This site on an archaeal Lrp/AsnC family transcriptional regulator poses a mixed chemical problem. Methionine, leucine and valine side chains lie among charged and hydroxyl-bearing residues, on a surface built from strands, helices and loops. A binder has to cover the nonpolar parts while leaving the polar groups with a partner or with access to water.

Target sequence: MAKLSKAKRGKKRWIGLMIDQKPISRSILEEKIDETMQGIDWKLYDLVGSDLHTVAILKTSLGDSQEAKDRINSIEGISTLTTSGKIRLVRERLSINK

Starting antibody Fv, heavy and light variable domains: VH: QVQLVQSGAEVKKPGASVKVSCKASGYTFTKSWINWMRQAPGQGLEWMGWITVALARPTYADKFQGRVTFTLDTSISTAYMELSRLRSDDTAVYYCARIYNGNQPTGPLDIWGQGTLVTVSS VL: DVVMTQSPLSLPVTLGQPASISCRSSQSVVEDDGTNDLHWYLQKPGQSPQLLIYEASKRFSGVPDRFSGSGSGTDFTLKISRVEAEDVGVYYCMQGLHIPITFGQGTKLEIK

The two are predicted to dock like this:
């Protein structure tokens, strides 16, 4: 089986989100995101709550990353905190290692 | 305006603990990382760690692990750094500074507190 | 740990003349998106550090345009086109990509 080159597989971006609602269910959050993210492939990882906020990690392609951030930041009560090409760096910055 | 204001200077004996406060104003505190640095007299800057304000979760530099604790009181937009089992070589100015990253993948330390001198002497 | 090496450590400069400070990292400080996680600070005498340049080349708000930054990867330069008296102090580079966050040793700029 021929494998696609690394250039053709595309790079990923991992976007840390803050949600001003505690706690929020994964399904409710995914529904809110889906309403604004038409045409962008995305997936949620790591949904972590605190007393005041919920934090999650959103995966997109490199090419969609800036548009995804713009759309996410347009949702009331949701904002982006940090972005990296490595989920390990996002987890590290948010102190949610593992 | 955006600022970080720290508690006043402290004089401590070896073996004691110190707790430095860092009060934020003029911005959304929970969208930031509060970093702690120190600077020994005549020396450079050393990073001690940060706290992710959104989750109140700290990350410590390895050399301070076990001696330093970062905490928050979000009701008054204040971060705290406590350093225990003080030694004379802990004498330094301690700074808090924020990363306020918005949509950026990285962030500079754009706003710094005024510094807190901690002197450890026997 | 990523070691940040500044050169020179002491920089006497005549007023109105240019100044240049080098910062070299022991590992790449570039994010996967091409962003340089390299920042420059000035600590004036008796003050806390203040941000000058972020992401290698971007001037922070309120920083005079005589300050410029360049470089990528592991080699970075801060330039002052015409040194003024208020530019006296210690300049630090900082990398924020790798934990622990690390600073250069500092470059003390003085008027000769």

Numbering is sequential along each chain and follows no antibody scheme. All structures and binding outcomes here are computed predictions, and none is measured. Each candidate is made from the best design so far, the incumbent, and is compared with it.

## Light-chain I99Y

Light-chain I99, in CDR-L3, only grazes target E92. If I99Y is introduced, binding is predicted to weaken. The candidate cannot be placed on the target with confidence, so no contacts explain the result, although the larger aromatic ring may be hard to fit beside the target helix. The starting design remains the incumbent.

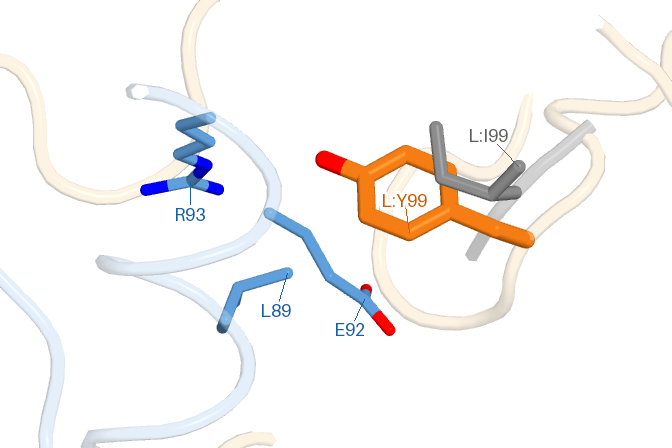
Light-chain I99Y near target L89, E92 and R93, with the old side chain gray, the new one orange and target residues blue. Throughout, dashed lines are the polar contacts of just the one model drawn; the discussion ignores those that don't recur across predictions.

## Heavy-chain T30A

Heavy-chain T30, in CDR-H1, rests against target H53. T30A likely makes a far better binder than the incumbent. The alanine keeps H53 and also meets target M18, while light-chain D32 loses a backbone hydrogen bond to target R13. A small side chain without a hydroxyl may let the loop settle closer to the nonpolar methionine. T30A is carried forward.

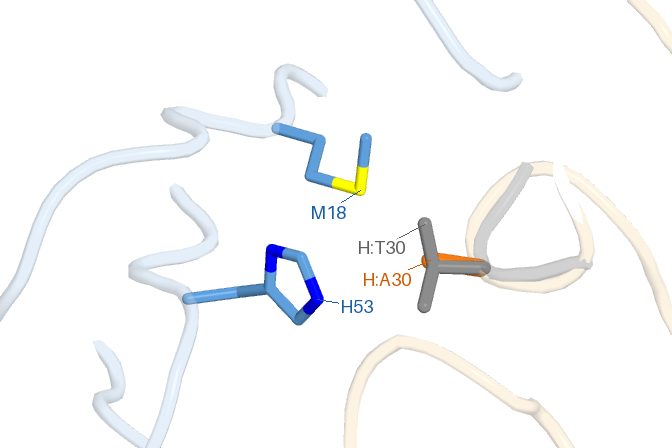
Heavy-chain T30A with target M18 and H53.

## Heavy-chain W50E

Heavy-chain W50, in CDR-H2, lies against target R93. In the W50E variant, the predicted hold on the target is far weaker, and no reliable pose emerges. Glutamate could in principle pair with arginine, but its charge appears to be a poor substitute for the broad face of an indole ring. The incumbent keeps W50.

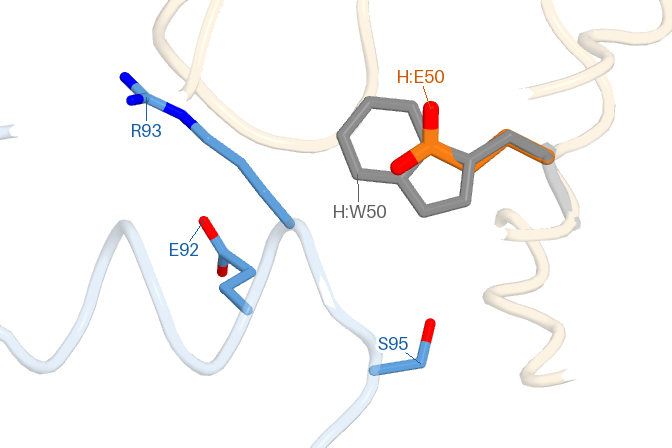
Heavy-chain W50E, laid onto the earlier design's pose, with target E92, R93 and S95.

## Heavy-chain A54N

Heavy-chain A54, in CDR-H2, touches target M18. The computed verdict on A54N is much worse binding. The modelled complex is too uncertain to show what the asparagine contacts. One possibility is that a larger, polar amide fits badly where a methyl group meets a nonpolar surface. The mutation is dropped.

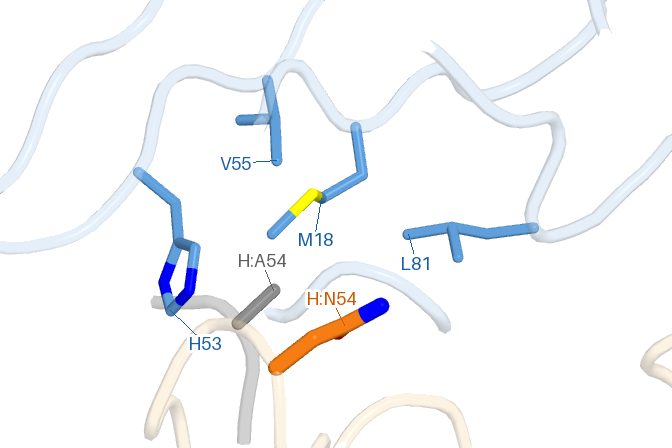
Heavy-chain A54N with target M18, H53, V55 and L81.

## Light-chain E31Q

Light-chain E31, in CDR-L1, forms a salt bridge with target R93 and a hydrogen bond with target S84. With E31Q, binding is expected to weaken. Glutamine still hydrogen-bonds to R93, but the salt bridge and the bond to S84 are gone. Because the two side chains are almost the same size, the negative charge is probably what matters. E31 stays.

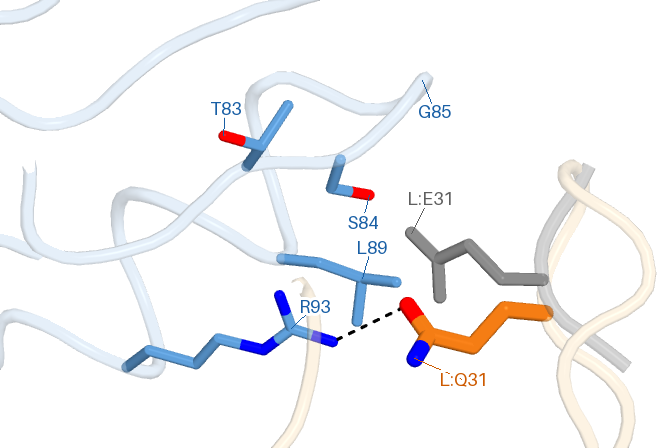
Light-chain E31Q with target T83, S84, G85, L89 and R93.

## Heavy-chain G107N

Heavy-chain G107, in CDR-H3, has no consistent contact with the target. G107N likely gives a better binder than the incumbent. The asparagine just brushes target R93, and heavy-chain W33 gains contact with target L94. So light a touch hardly explains the gain alone, and replacing a flexible glycine may also steady the loop. G107N joins T30A in the incumbent.

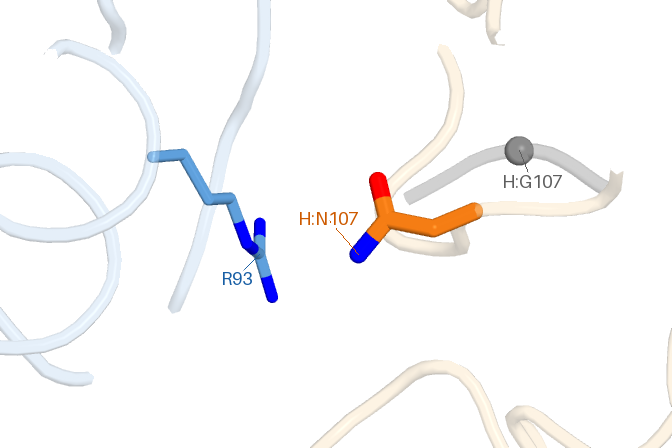
Heavy-chain G107N with target R93.

## Heavy-chain N103D

Heavy-chain N103, in CDR-H3, hydrogen-bonds to target N73 and T80, and through its backbone to target K69. In the N103D variant, the modelled hold on the target is essentially unchanged. Aspartate loses those bonds and lies against K69 instead. Attraction to the positive lysine may offset the loss, although no salt bridge appears. The incumbent keeps N103.

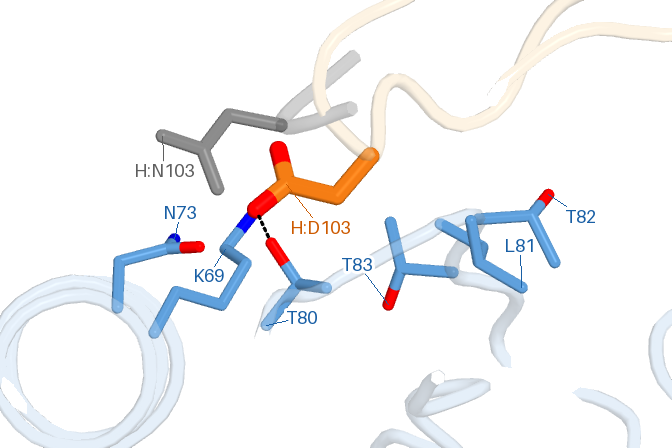
Heavy-chain N103D with target K69, N73 and T80 through T83.

## Heavy-chain W50L

This candidate puts leucine in place of heavy-chain W50, whose ring contacts target R93. The predicted verdict is much worse binding. Leucine makes no lasting contact with the target, and heavy-chain W33 loses target L94. New hydrogen bonds from heavy-chain R57 and light-chain E31 to the target backbone, at I96 and G85 respectively, do not compensate. Taken with W50E, this suggests that the position needs the reach and flat aromatic surface of tryptophan, a common partner for arginine. W50 is retained.

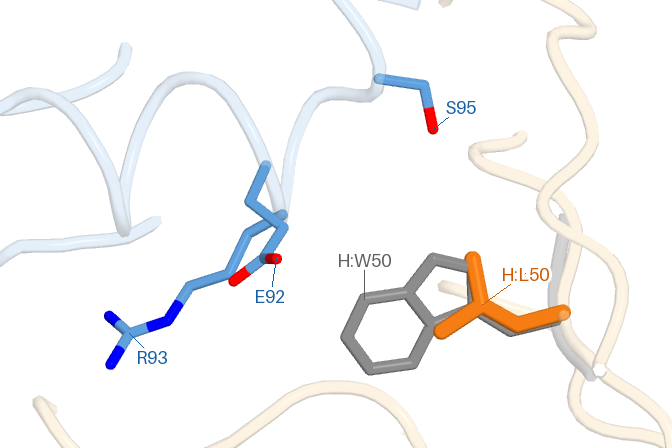
Heavy-chain W50L with target E92, R93 and S95.

## Light-chain L97I

Light-chain L97, in CDR-L3, makes only glancing contact with target L89 and R93. If L97I is introduced, predicted binding stays about the same. Isoleucine sits more firmly against L89, while heavy-chain P105 loses its backbone hydrogen bond to target R93. The two changes may cancel, or this peripheral position may simply accept either isomer. The incumbent stands.

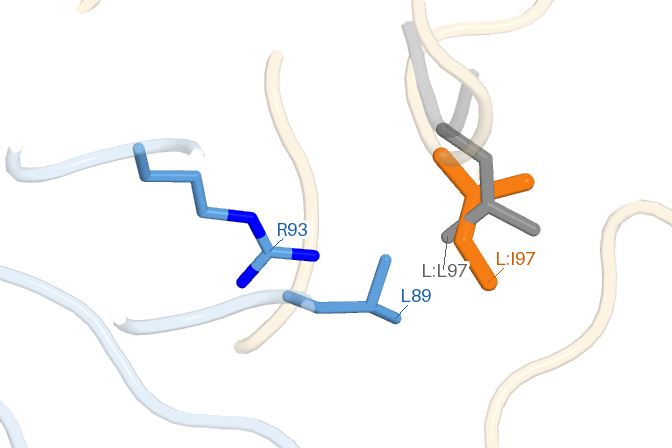
Light-chain L97I with target L89 and R93.

## Heavy-chain T52I

Heavy-chain T52, in CDR-H2, hydrogen-bonds to target S95 and to the backbone of target R93, and it touches L94 between them. T52I likely makes a poorer binder than the incumbent. Isoleucine keeps only the L94 contact, and the pose shifts. Heavy-chain L55 picks up target M18, H53 and L81, while heavy-chain A30 and K31 both leave M18, and A30 also leaves H53. The threonine hydroxyl, which isoleucine lacks, probably helps hold the binder in register. T52 stays.

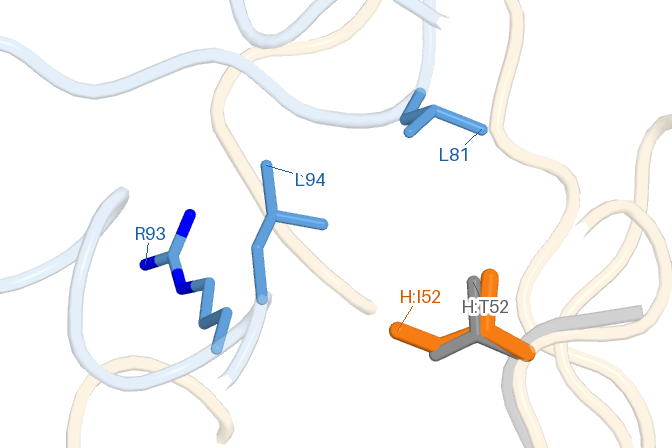
Heavy-chain T52I, with the old binder laid onto the new pose, beside target L81, R93 and L94.

## Heavy-chain P105S

Heavy-chain P105, in CDR-H3, makes a backbone hydrogen bond to target R93. In the P105S variant, the predicted hold on the target is stronger. Serine makes the same bond, so the contacts do not explain the gain. Freed from the proline ring, the loop may adopt a less strained shape. P105S is carried forward with T30A and G107N.

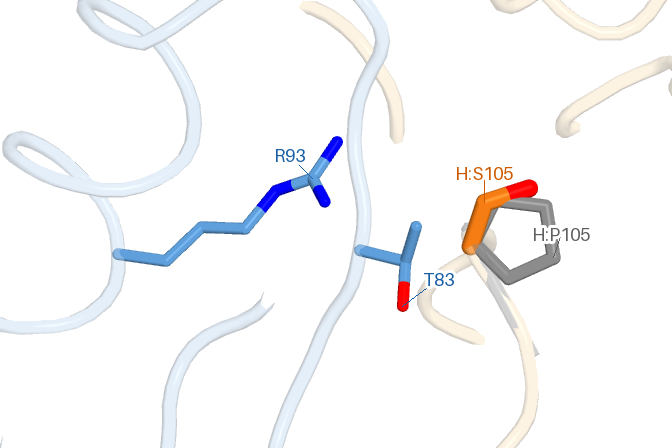
Heavy-chain P105S with target T83 and R93.

## Heavy-chain N103V

In this incumbent, heavy-chain N103 rests on target K69, bonds to it through the backbone, and hydrogen-bonds to target N73 and T80. The computed verdict on N103V is worse binding. Only the backbone bond to K69 survives. Aspartate also gives up N73 and T80, with no clear predicted cost, so the likely trouble is that nonpolar valine offers these polar surroundings nothing in return. The mutation is not kept.

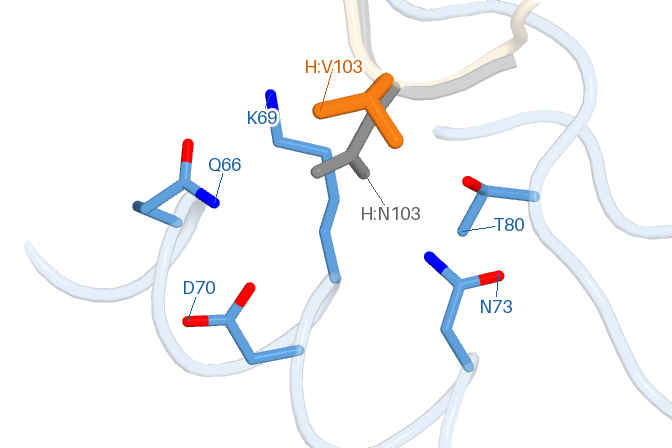
Heavy-chain N103V with target Q66, K69, D70, N73 and T80.

## Heavy-chain L55F

Heavy-chain L55, in CDR-H2, nestles against target V48 and V55. If L55F is introduced, binding is predicted to weaken. The ring keeps both valines and also reaches target S50, S95 and I96, but heavy-chain R57 loses its hydrogen bond to the S95 backbone. The added bulk may disturb that neighbouring bond at a cost greater than the extra packing repays. The incumbent keeps L55.

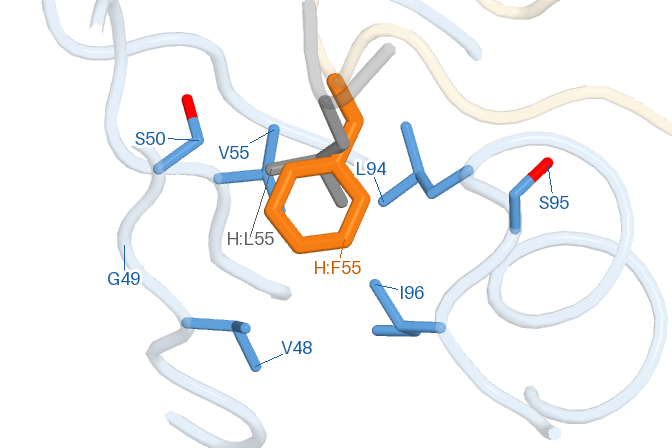
Heavy-chain L55F with target residues including V48, S50, V55, S95 and I96.

## Heavy-chain L55I

Here heavy-chain L55, the partner of target V48 and V55, changes its branching but not its size. L55I is likely on par with the incumbent. Isoleucine keeps V55 and trades V48 for target S50, and heavy-chain R57 again loses its bond to the backbone of target S95. That loss alone therefore seems insufficient to explain the phenylalanine result, and the ring's size or shape is the likelier cause. The incumbent is unchanged.

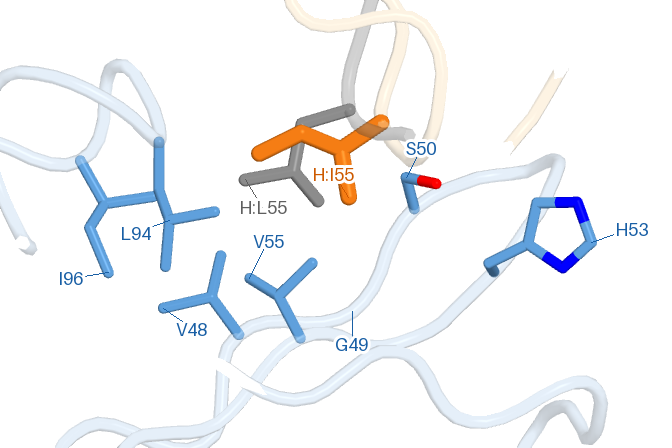
Heavy-chain L55I with target residues including V48, S50, H53 and V55.

## Heavy-chain A54I

Heavy-chain A54 presents only a methyl group to target M18. In the A54I variant, the modelled hold on the target is weaker. Isoleucine reaches target H53 and V55 as well as M18, but heavy-chain A30 loses M18, and heavy-chain T52 and T59 lose their hydrogen bonds to target S95. The larger side chain may wedge its neighbours away from the surface. Since both polar asparagine and nonpolar isoleucine fare worse, limited room is a plausible shared cause. A54 stays.

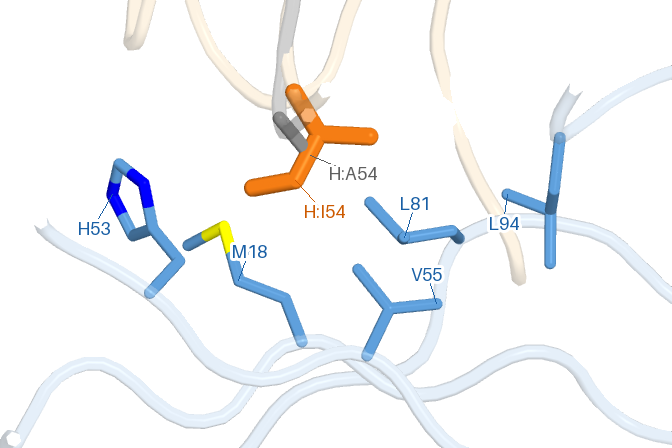
Heavy-chain A54I with target M18, H53, V55, L81 and L94.

## Heavy-chain N103Q

This mutation lengthens the side chain of heavy-chain N103, which engages target K69, N73 and T80. The predicted verdict is steady binding. Glutamine keeps the backbone bond to K69 and hydrogen-bonds to target Q66 in place of N73 and T80. Together with the aspartate and valine candidates, this suggests that polarity matters more here than any particular partner. The incumbent keeps N103.

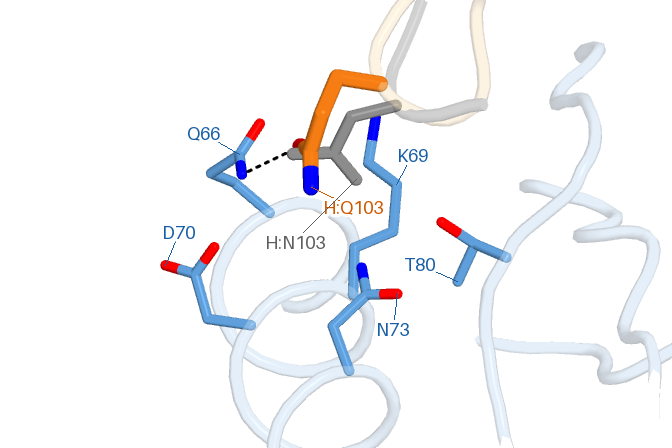
Heavy-chain N103Q with target Q66, K69, D70, N73 and T80.

## The resulting design and what the target favors

The best design carries heavy-chain T30A, G107N and P105S. It is predicted to bind far better than the start, and its interface is modelled with confidence.

Final sequence: VH: QVQLVQSGAEVKKPGASVKVSCKASGYTFAKSWINWMRQAPGQGLEWMGWITVALARPTYADKFQGRVTFTLDTSISTAYMELSRLRSDDTAVYYCARIYNGNQSTNPLDIWGQGTLVTVSS VL: DVVMTQSPLSLPVTLGQPASISCRSSQSVVEDDGTNDLHWYLQKPGQSPQLLIYEASKRFSGVPDRFSGSGSGTDFTLKISRVEAEDVGVYYCMQGLHIPITFGQGTKLEIK

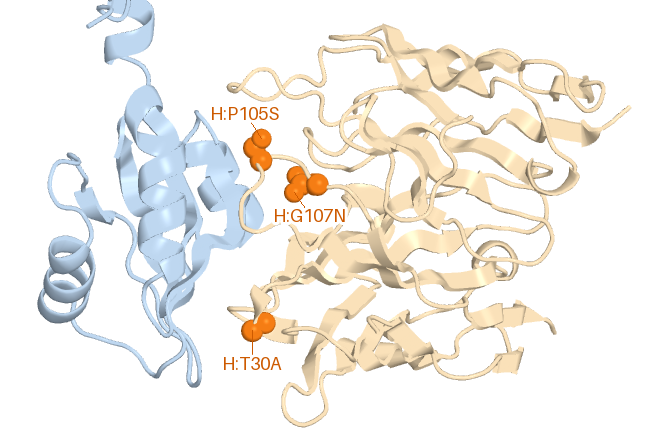
The whole final complex, with the target pale blue, the binder pale orange and the side chains that differ from the start as orange spheres.

The predictions favor a binder that surrounds target R93 with complementary chemistry. Heavy-chain W33 and W50 supply aromatic surfaces, light-chain E31 supplies a negative charge, and the backbone at heavy-chain 105 supplies a hydrogen bond. The candidates support tryptophan at heavy-chain 50 and an acid at light-chain 31, whereas the case for W33 rests on its contacts alone. Next to this cluster, a hydroxyl at heavy-chain 52 is favored for bonding to target S95 and the R93 backbone.

Over target M18, the predictions favor small side chains, with alanine at heavy-chain 30 and 54. Beside target V55, heavy-chain 55 does best with a medium aliphatic residue, either leucine or isoleucine. In CDR-H3, position 103 accepts asparagine, aspartate or glutamine, while serine at 105 and asparagine at 107 are preferred to proline and glycine, possibly through their effect on loop shape.

The predictions disfavor removing the ring or the charge beside target R93, placing nonpolar residues at heavy-chain 52 or 103, and adding bulk at heavy-chain 54, heavy-chain 55 or light-chain 99. On this surface, a side chain that touches more of the target can still lower predicted binding, so each mutation is best judged together with its effect on its neighbours.